# Nanobody designs against a DUF2750 domain-containing protein from Bacteroidota

Target sequence: MTHKVPFEDRLAHFISEVSQHKEIWLLQADSGMFAMLEDDNDQSYLPVWALESEAGDAISGDWLDYAPEKMDLREFNQWMHELDEDGILIGVSPDENGKVLPFKGEVLRKMLEIAVRNE

Starting nanobody, numbered sequentially along the chain: QVQLQESGGGLVQAGGSLRLSCAASGYTFSDRFDGWYRQAPGKEREFVAAIFFGDETYYADSVKGRFTISRDNAKNTVYLQMNSLKPEDTAVYYCAAFLLSRSGRFYWGQGTQVTVSS

Here is the predicted structure of the unmutated complex.
């Protein structure tokens, strides 16, 4: 799908798709573990995608044994609370180099809530 | 109609500081994302900083610790304080606003030039 897409278009795309379809895509290994990213400061990010194809396109390297996993938005919103308590950020729409749009779970939840409410 | 106007750009010596302002008109939404982007000659436009809901801020790695974004909701104005400027910060700086909705879109200013001389 959209490699090399500018930050602003990646954010708008994610908000639009997730608020409309009410689901988020992750990568999950057979073990049940979800894919995670870590930056040079030991900050952990949970990578998320708006579409299955986008998550599938990210399967490479360390994630070769992972598969796209769908989670409905209600369930994900509850999980984001736990992620915030653990200091894990949400890494929206990782690019080819693993760069993400980072958000605290509470912030992302509010963004999506507002987008669903605003028409 | 929403209009964004940047100001405060200019020529500055390396190590110096500048403060950019972005005044918004025709629009006062509490449900928006405000940010700063920059584009140097021959390079792709890049994210610099963003502010949500008056207090949550985000920065590109290249500017963390040197730049500070802030917002004055009463004046409908977003600021970018740029300290310890380097020649690689030379670019046209754009402010942007994203209205949070299912069909939300970005509104862009026309840009202000920042030039950092060595």
């Amino acid at each position: 799908m959209t490699h090399k897409v500018p930050f602003e278009d990646r954010l708008a795309h994610f908000i639009s798709e997730v608020s409309q379809h009410k689901e988020i895509w992750l990568l999950q290994a057979d073990s049940g573990m979800f894919a995670m990213l870590e930056d040079d400061n030991d900050q952990s990010y949970l990578p998320v995608w708006a579409l299955e194809s986008e998550a599938g396109d990210a399967i490479s390297g360390d994630w070769l044994d992972y598969a796209p996993e769908k989670m409905d938005l209600r369930e994900f919103n509850q999980w984001m609370h736990e992620l915030d308590e653990d200091g894990i950020l949400i890494g929206v729409s990782p690019d080819e180099n693993g760069k993400v749009l980072p958000f605290k779970g509470e912030v992302l939840r509010k963004m999506l809530e507002i987008a669903v409410r605003n028409e | 109609q929403v209009q964004l106007q940047e100001s405060g750009g200019g020529l500055v010596q390396a190590g110096g500081s500048l403060r950019l302002s972005c005044a918004a008109s025709g629009y006062t939404f509490s449900d928006r994302f405000d940010g700063w982007y920059r584009q140097a000659p021959g390079k792709e436009r890049e994210f610099v900083a963003a502010i949500f809901f008056g207090d949550e801020t985000y920065y590109a790695d290249s500017v963390k610790g040197r730049f500070t974004i802030s917002r004055d909701n009463a004046k409908n104005t977003v600021y970018l304080q740029m300290n310890s400027l380097k020649p690689e910060d030379t670019a046209v700086y754009y402010c942007a606003a994203f209205l949070l909705s299912r069909s939300g879109r970005f509104y862009w200013g026309q840009g202000t030039q920042v030039t950092v001389s060595s």

Every structure and binding outcome described here was predicted by computation, not measured.

## CDR3 and CDR1 at the target's helices

Design 1 changed the nanobody's Ser101 to Met and Phe106 to Ile, and the predicted interface was less stable than that of the starting baseline. In CDR3, Ser101 had rested against target Asn118 and Phe106 against target Glu8. The mutant could not be placed reliably, so whether the bulkier Met or the missing ring mattered remained open.

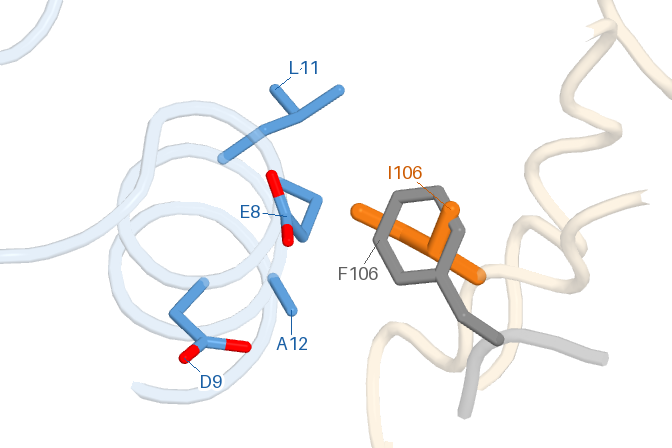
Phe106 to Ile near target Glu8, Leu11 and Ala12, with the old side chain gray, the new one orange and target residues blue. Only one of the repeated predictions is pictured each time, with dashes for its possible hydrogen bonds; the text goes by what most predictions agree on, which may be fewer bonds.

Design 2 combined Phe33 to Ile with Arg102 to Asn, and predicted binding was roughly preserved. In CDR1, Phe33 had packed against target Phe7 and Leu11, whereas Ile met target Met111. Asn102 removed a positive charge near target Lys22 and only grazed target Glu119. Binder Phe98 gained target Leu11, while binder Tyr58 lost target Pro102. These exchanges may have cancelled out, and the baseline was kept.

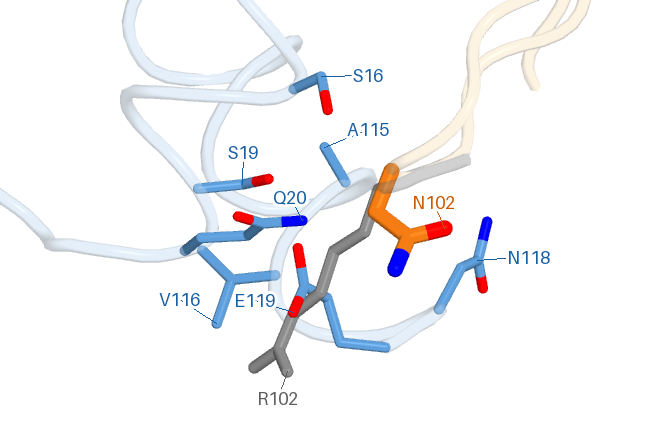
Arg102 to Asn near target Gln20, Asn118 and Glu119.

## CDR2 at the target's strand and adjoining helix

Design 3, Tyr58 to Val with Phe98 to Tyr, probably impaired binding. Tyr58 had lain on target Pro102 and Phe103, and Phe98, in CDR3, on target Ala12. No dependable pose emerged. Val may have been too short to reach the strand, or the added hydroxyl at 98 may have suited its nonpolar site poorly.

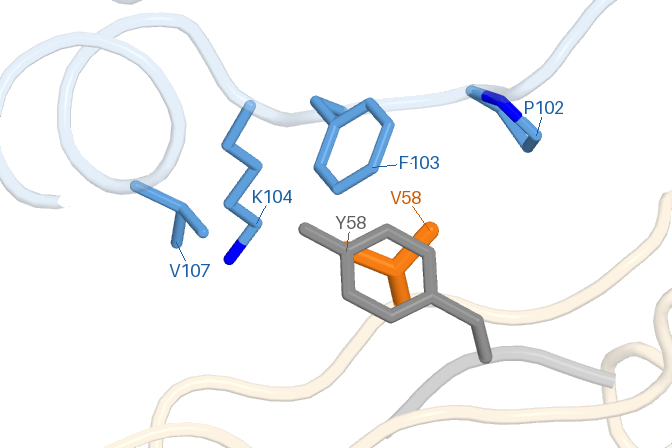
Tyr58 to Val beside target Pro102 and Phe103.

With Glu56 to Lys and Ser101 to Leu, the complex of design 4 was expected to form less readily. Glu56 had touched target Val107 and formed a salt bridge with target Lys104. The new pose was uncertain, but Lys would replace that attraction with repulsion. Leu also added bulk where Ser101 had met target Asn118, so either mutation could have contributed.

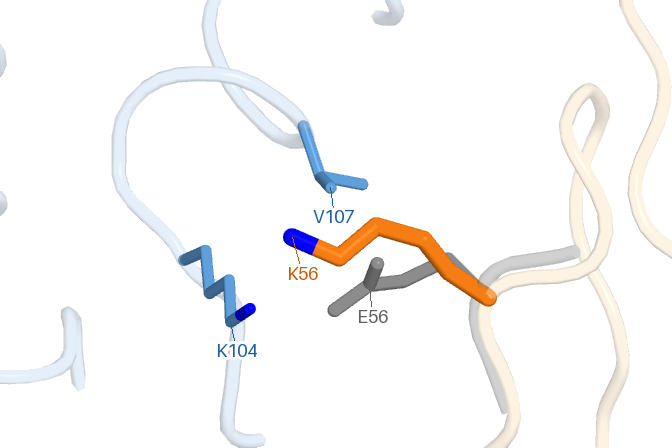
Glu56 to Lys, overlaid on the baseline pose, with target Lys104 and Val107.

In design 5, Phe52 to Met and Leu100 to Gly, predicted binding went down. Phe52 had covered target Phe103, Val107 and Met111. Leu100, in CDR3, had packed against target Met111 and Ile114, with its backbone hydrogen-bonded to target Asn118. Losing both a ring and a branched side chain plausibly left this hydrophobic surface poorly covered, though the model settled on no clear arrangement.

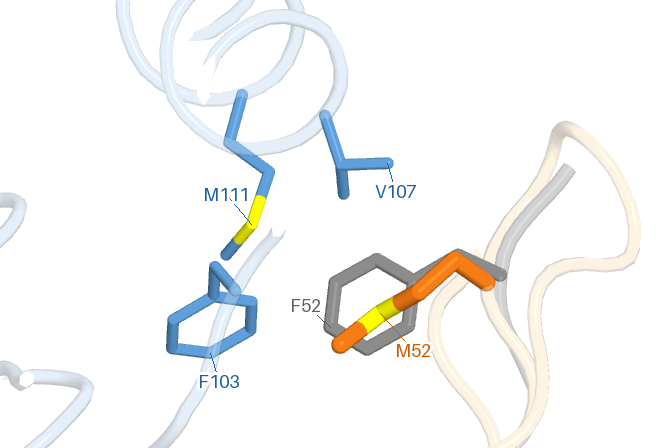
Phe52 to Met, overlaid on the baseline pose, with target Phe103, Val107 and Met111.

## CDR3 at the N-terminal helix

Under Gly104 to Pro and Phe106 to Tyr, the predicted affinity of design 6 went up. Gly104 had made no consistent contact, but Pro lay against target Ala12, Ile15 and Ser16. Tyr106 kept the contact with target Glu8. Binder Phe98 also reached target Leu11, and the backbone of binder Arg102 hydrogen-bonded to target Gln20 and Ala115. Proline adds nonpolar surface and stiffens a loop, which may have helped, although the two mutations were not tested separately. This design became the baseline.

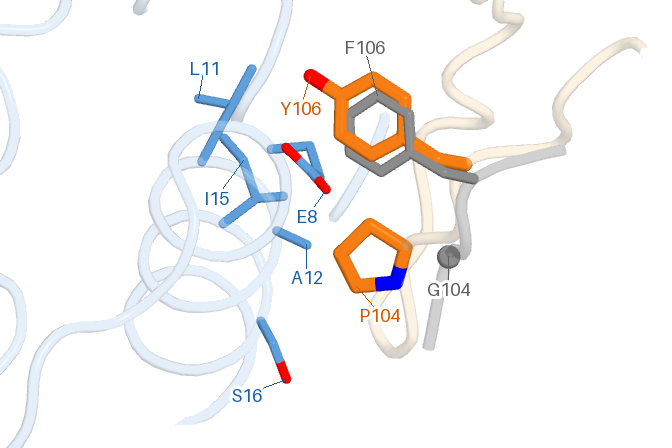
Gly104 to Pro and Phe106 to Tyr along target Glu8, Ala12, Ile15 and Ser16.

## CDR2 at the C-terminal helix

Design 7 introduced Phe53 to Trp and Ser101 to Arg, and its interface was plausibly less stable than the new baseline's. Phe53 had packed against target Lys110, Met111 and Ile114, and Ser101 against target Asn118. Both replacements were larger, and without a trustworthy pose neither could be singled out.

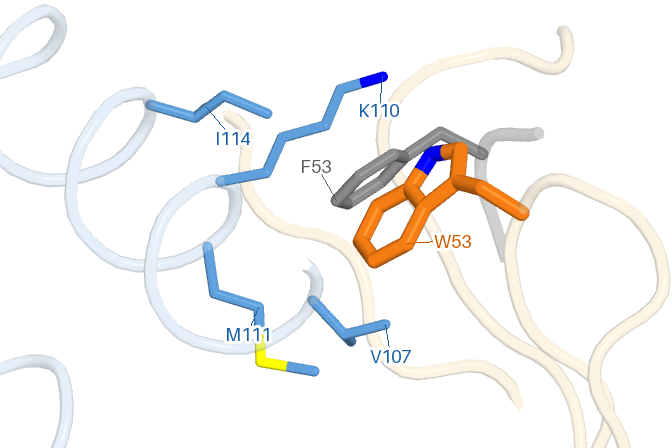
Phe53 to Trp beside target Lys110, Met111 and Ile114.

In design 8, Phe53 to Trp and Tyr58 to Gln, predicted binding was greatly improved. Trp53 met the same target residues as Phe had, with a broader ring suited to their aliphatic surfaces. Tyr58 had by then only skimmed the target, whereas the amide of Gln58 hydrogen-bonded to the backbone of target Pro102. Binder Asp61 gained a hydrogen bond to target Asn41, and binder Tyr106 spread onto target Phe7 and Leu11. Some contacts lapsed, including binder Phe47 with target Phe7 and binder Ser101 with target Asn118.

Since Trp53 appeared in both designs, Arg101 was the likelier liability in design 7, though the gain here could not be divided between Trp53 and Gln58. Design 8 became the baseline, carrying Pro104 and Tyr106 with it.

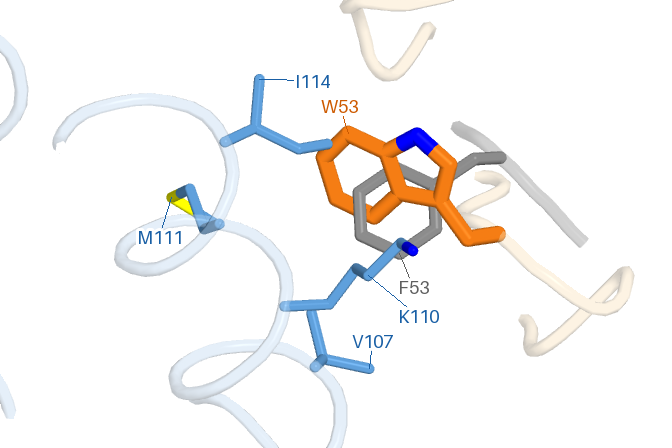
Phe53 to Trp with target Val107, Lys110, Met111 and Ile114.

## Hydrophobic patches on the two helices

Design 9, Phe52 to Leu with Phe98 to Ser, probably impaired binding severely. Phe52 had rested on target Phe103 and Val107, and Phe98 on target Leu11, Ala12 and Ile15. The mutant had no well-defined pose. Small, polar Ser would cover little of that helix face, and Leu lacks the flat surface of Phe.

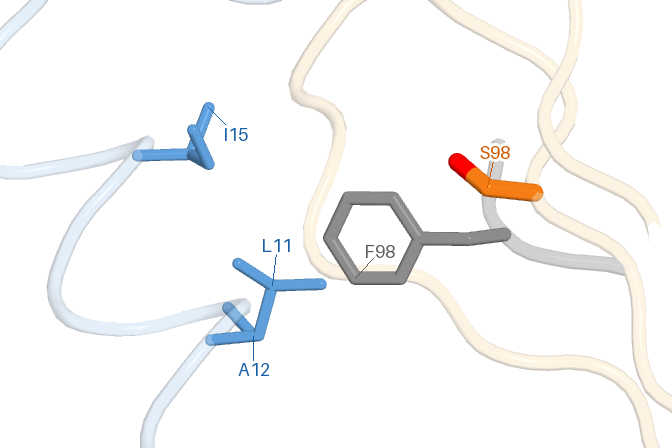
Phe98 to Ser, overlaid on the baseline pose, with target Leu11, Ala12 and Ile15.

With Phe98 to Trp and Tyr106 to His, the complex of design 10 was expected to form far less readily. The nanobody shifted, and Trp98 met target Glu8 instead of Leu11, Ala12 and Ile15. His106 made no lasting contact, where Tyr had spanned target Phe7, Glu8 and Leu11. Binder Phe33 lost target Met111, and binder Phe52 lost target Val107. Trp may have been too large for its site, or His too small and polar.

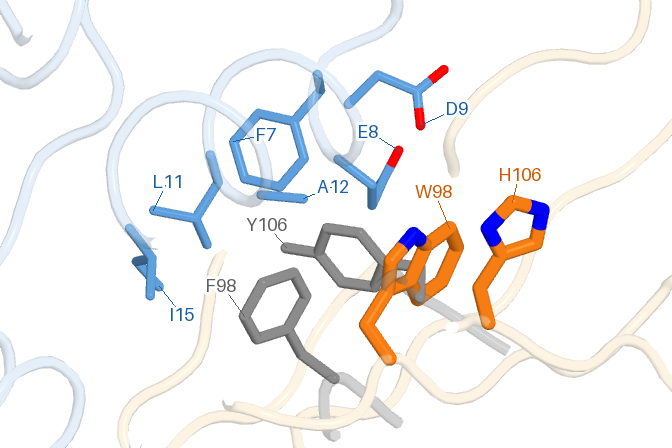
Phe98 to Trp and Tyr106 to His along target Phe7, Glu8, Leu11, Ala12 and Ile15.

In design 11, Phe33 to Gly and Leu100 to Glu, predicted binding fell sharply. Phe33 had bridged target Leu11 and Met111, and Leu100 had packed against target Met111 and Ile114. No credible placement was found. Gly, unlike the earlier Ile33, left no side chain to fill the space, and Glu would bring a charge onto a greasy surface.

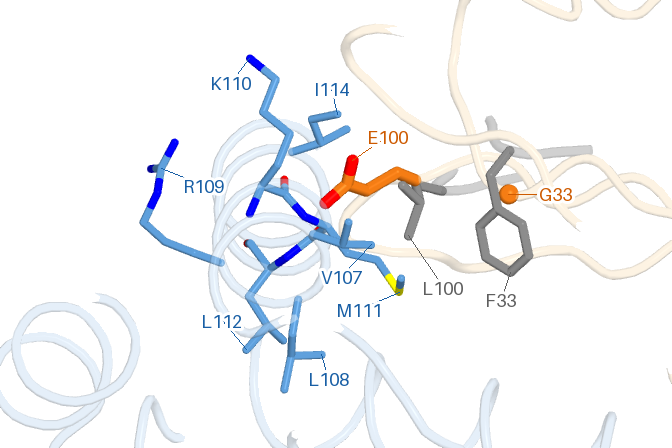
Phe33 to Gly and Leu100 to Glu, overlaid on the baseline pose, near target Val107, Met111 and Ile114.

## The target's Lys104 loop and the rim of CDR3

Under Glu56 to Tyr and Arg105 to Met, the computed affinity of design 12 dropped steeply. Tyr56 packed against target Phe103, Lys104 and Val107 and hydrogen-bonded to the backbone of target Pro102, but the salt bridge to Lys104 was gone. Arg105 had only brushed target Ala12, and Met made no stable contact. The bond from binder Asp61 to target Asn41 also disappeared. The new packing apparently did not make up for the lost polar interactions.

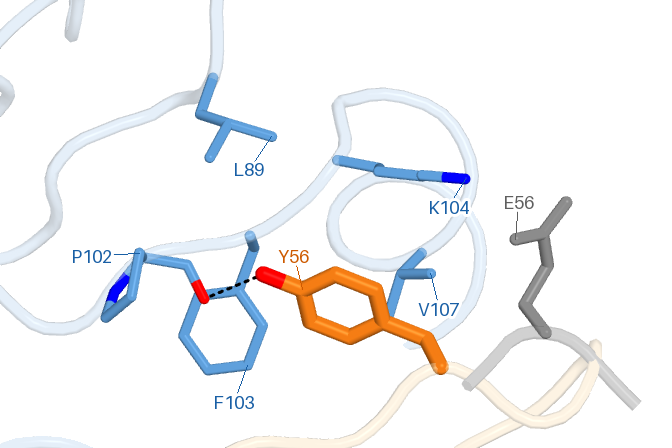
Glu56 to Tyr beside target Pro102, Phe103, Lys104 and Val107.

Design 13 paired Glu56 to Ser with Arg102 to Ile, and its modelled interface was much less stable. Its pose was unresolved. Ser could not supply Glu56's salt bridge to target Lys104, while Arg102 had made only glancing contact with target Asn118 and Glu119. The lost negative charge, common to every mutation at 56, was the likelier cause.

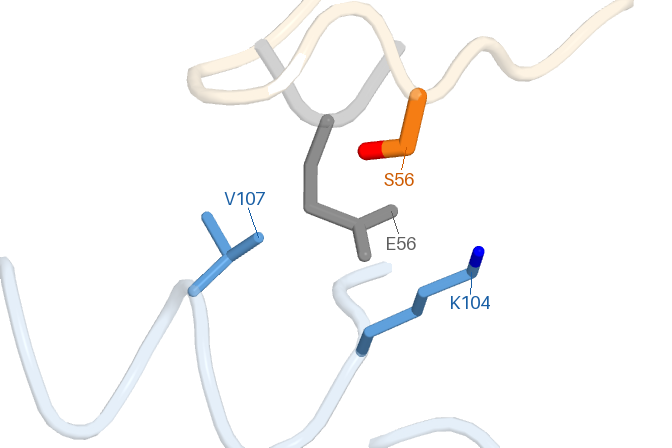
Glu56 to Ser with target Lys104 and Val107.

## The surface from target Phe103 to Asn118

In design 14, Phe52 to Tyr and Tyr106 to Asn, predicted binding was badly impaired. The model could not position the mutant with confidence. Tyr52 added a hydroxyl where Phe had met target Phe103 and Val107, and Asn106 removed the ring that had lain across target Phe7, Glu8 and Leu11. Either could have weakened hydrophobic packing.

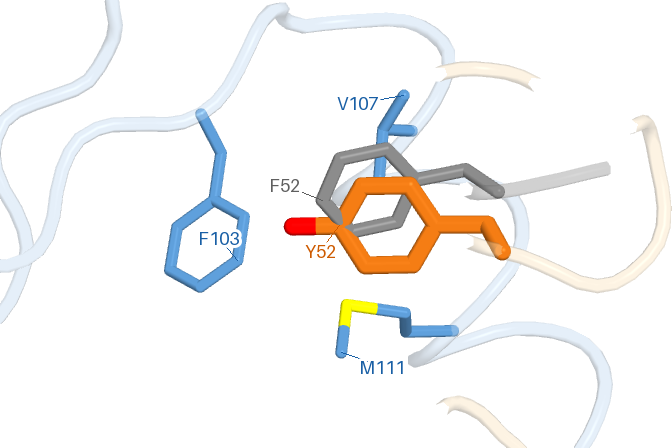
Phe52 to Tyr near target Phe103, Val107 and Met111.

Design 15, Phe52 to Tyr with Leu100 to Gln, probably weakened binding a great deal. Both residues kept their predecessors' contacts and added hydrogen bonds to the target backbone, Tyr52 at Pro102 and Gln100 at Met111. However, binder Gln58 lost its own bond to target Pro102, and binder Tyr106 left target Phe7 and Glu8. A new framework salt bridge, from binder Glu44 to target Arg10, did not rescue the design. Tyr52 may have competed with Gln58, and burying polar Gln100 may have been costly.

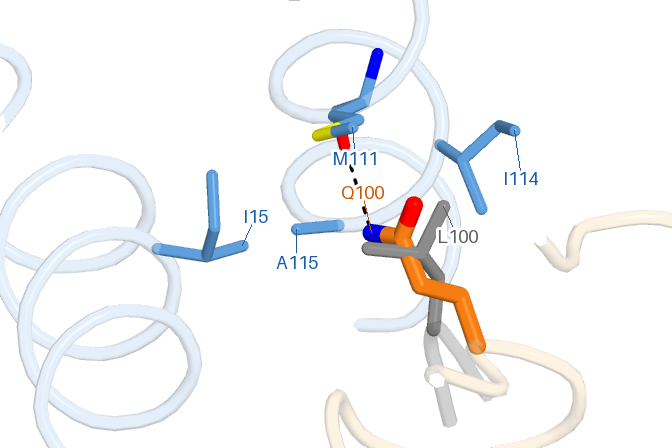
Leu100 to Gln among target Ile15, Met111, Ile114 and Ala115.

With Leu100 to Asp and Arg102 to His, the complex of design 16 was predicted to form much less readily. No reliable pose was obtained. Arg102 had been peripheral, near target Asn118 and Glu119, so suspicion fell mainly on the short, charged Asp replacing Leu against target Met111 and Ile114.

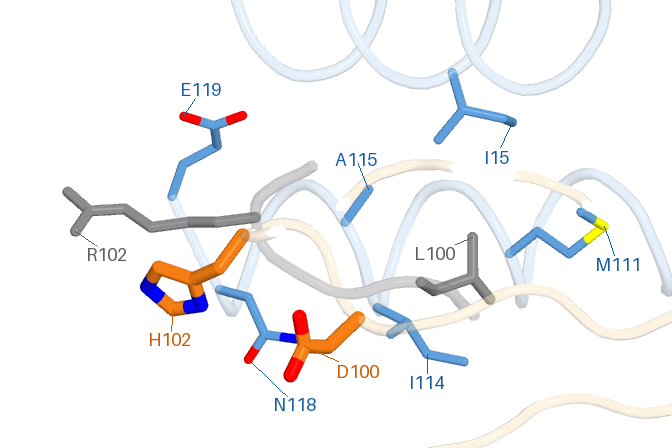
Leu100 to Asp and Arg102 to His near target Met111, Ile114, Asn118 and Glu119.

## The complete interface

Design 8 was the best overall, with a confidently modelled interface and predicted binding far better than the starting nanobody's. It carried Phe53 to Trp, Tyr58 to Gln, Gly104 to Pro and Phe106 to Tyr.

Final sequence: QVQLQESGGGLVQAGGSLRLSCAASGYTFSDRFDGWYRQAPGKEREFVAAIFWGDETQYADSVKGRFTISRDNAKNTVYLQMNSLKPEDTAVYYCAAFLLSRSPRYYWGQGTQVTVSS

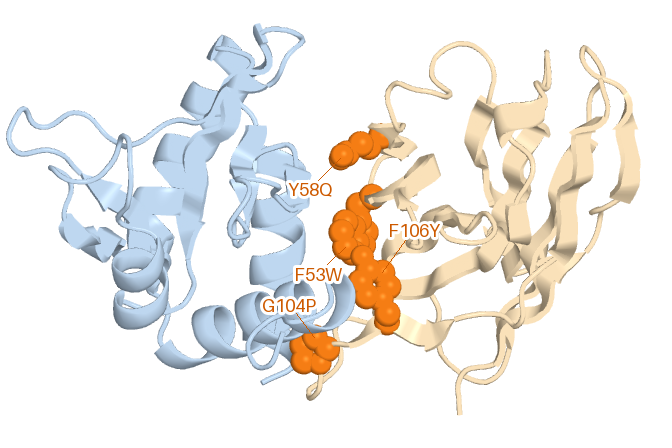
The whole final complex, with the target pale blue, the nanobody pale orange and the side chains that differ from the start as orange spheres.

The predictions favored nonpolar cover over both target helices. On the N-terminal helix, binder Phe98 lay on Leu11, Ala12 and Ile15, binder Pro104 on Ile15, and binder Tyr106 on Phe7, Glu8 and Leu11, supported by framework Tyr37 and Trp108. Along target Phe103 to Ile114, they favored Phe at binder position 52, a large aromatic at 53 and Leu at 100. A hydrophobic residue at binder position 33 linked the two patches.

At the edge, the favored polar contacts were binder Glu56 with target Lys104, Gln58 with the backbone of target Pro102, Asp61 with target Asn41, and the backbone of Leu100 with target Asn118.

Mutations always came in pairs, so the cautions are inferences. The predictions argued against removing the negative charge at binder position 56, replacing Phe52 or Phe98 even with another aromatic, enlarging Ser101, and putting Gly at 33, Gly or a polar residue at 100, or anything but Phe or Tyr among the residues tried at 106. Extra hydrogen bonds were not favored when they came at the expense of existing contacts.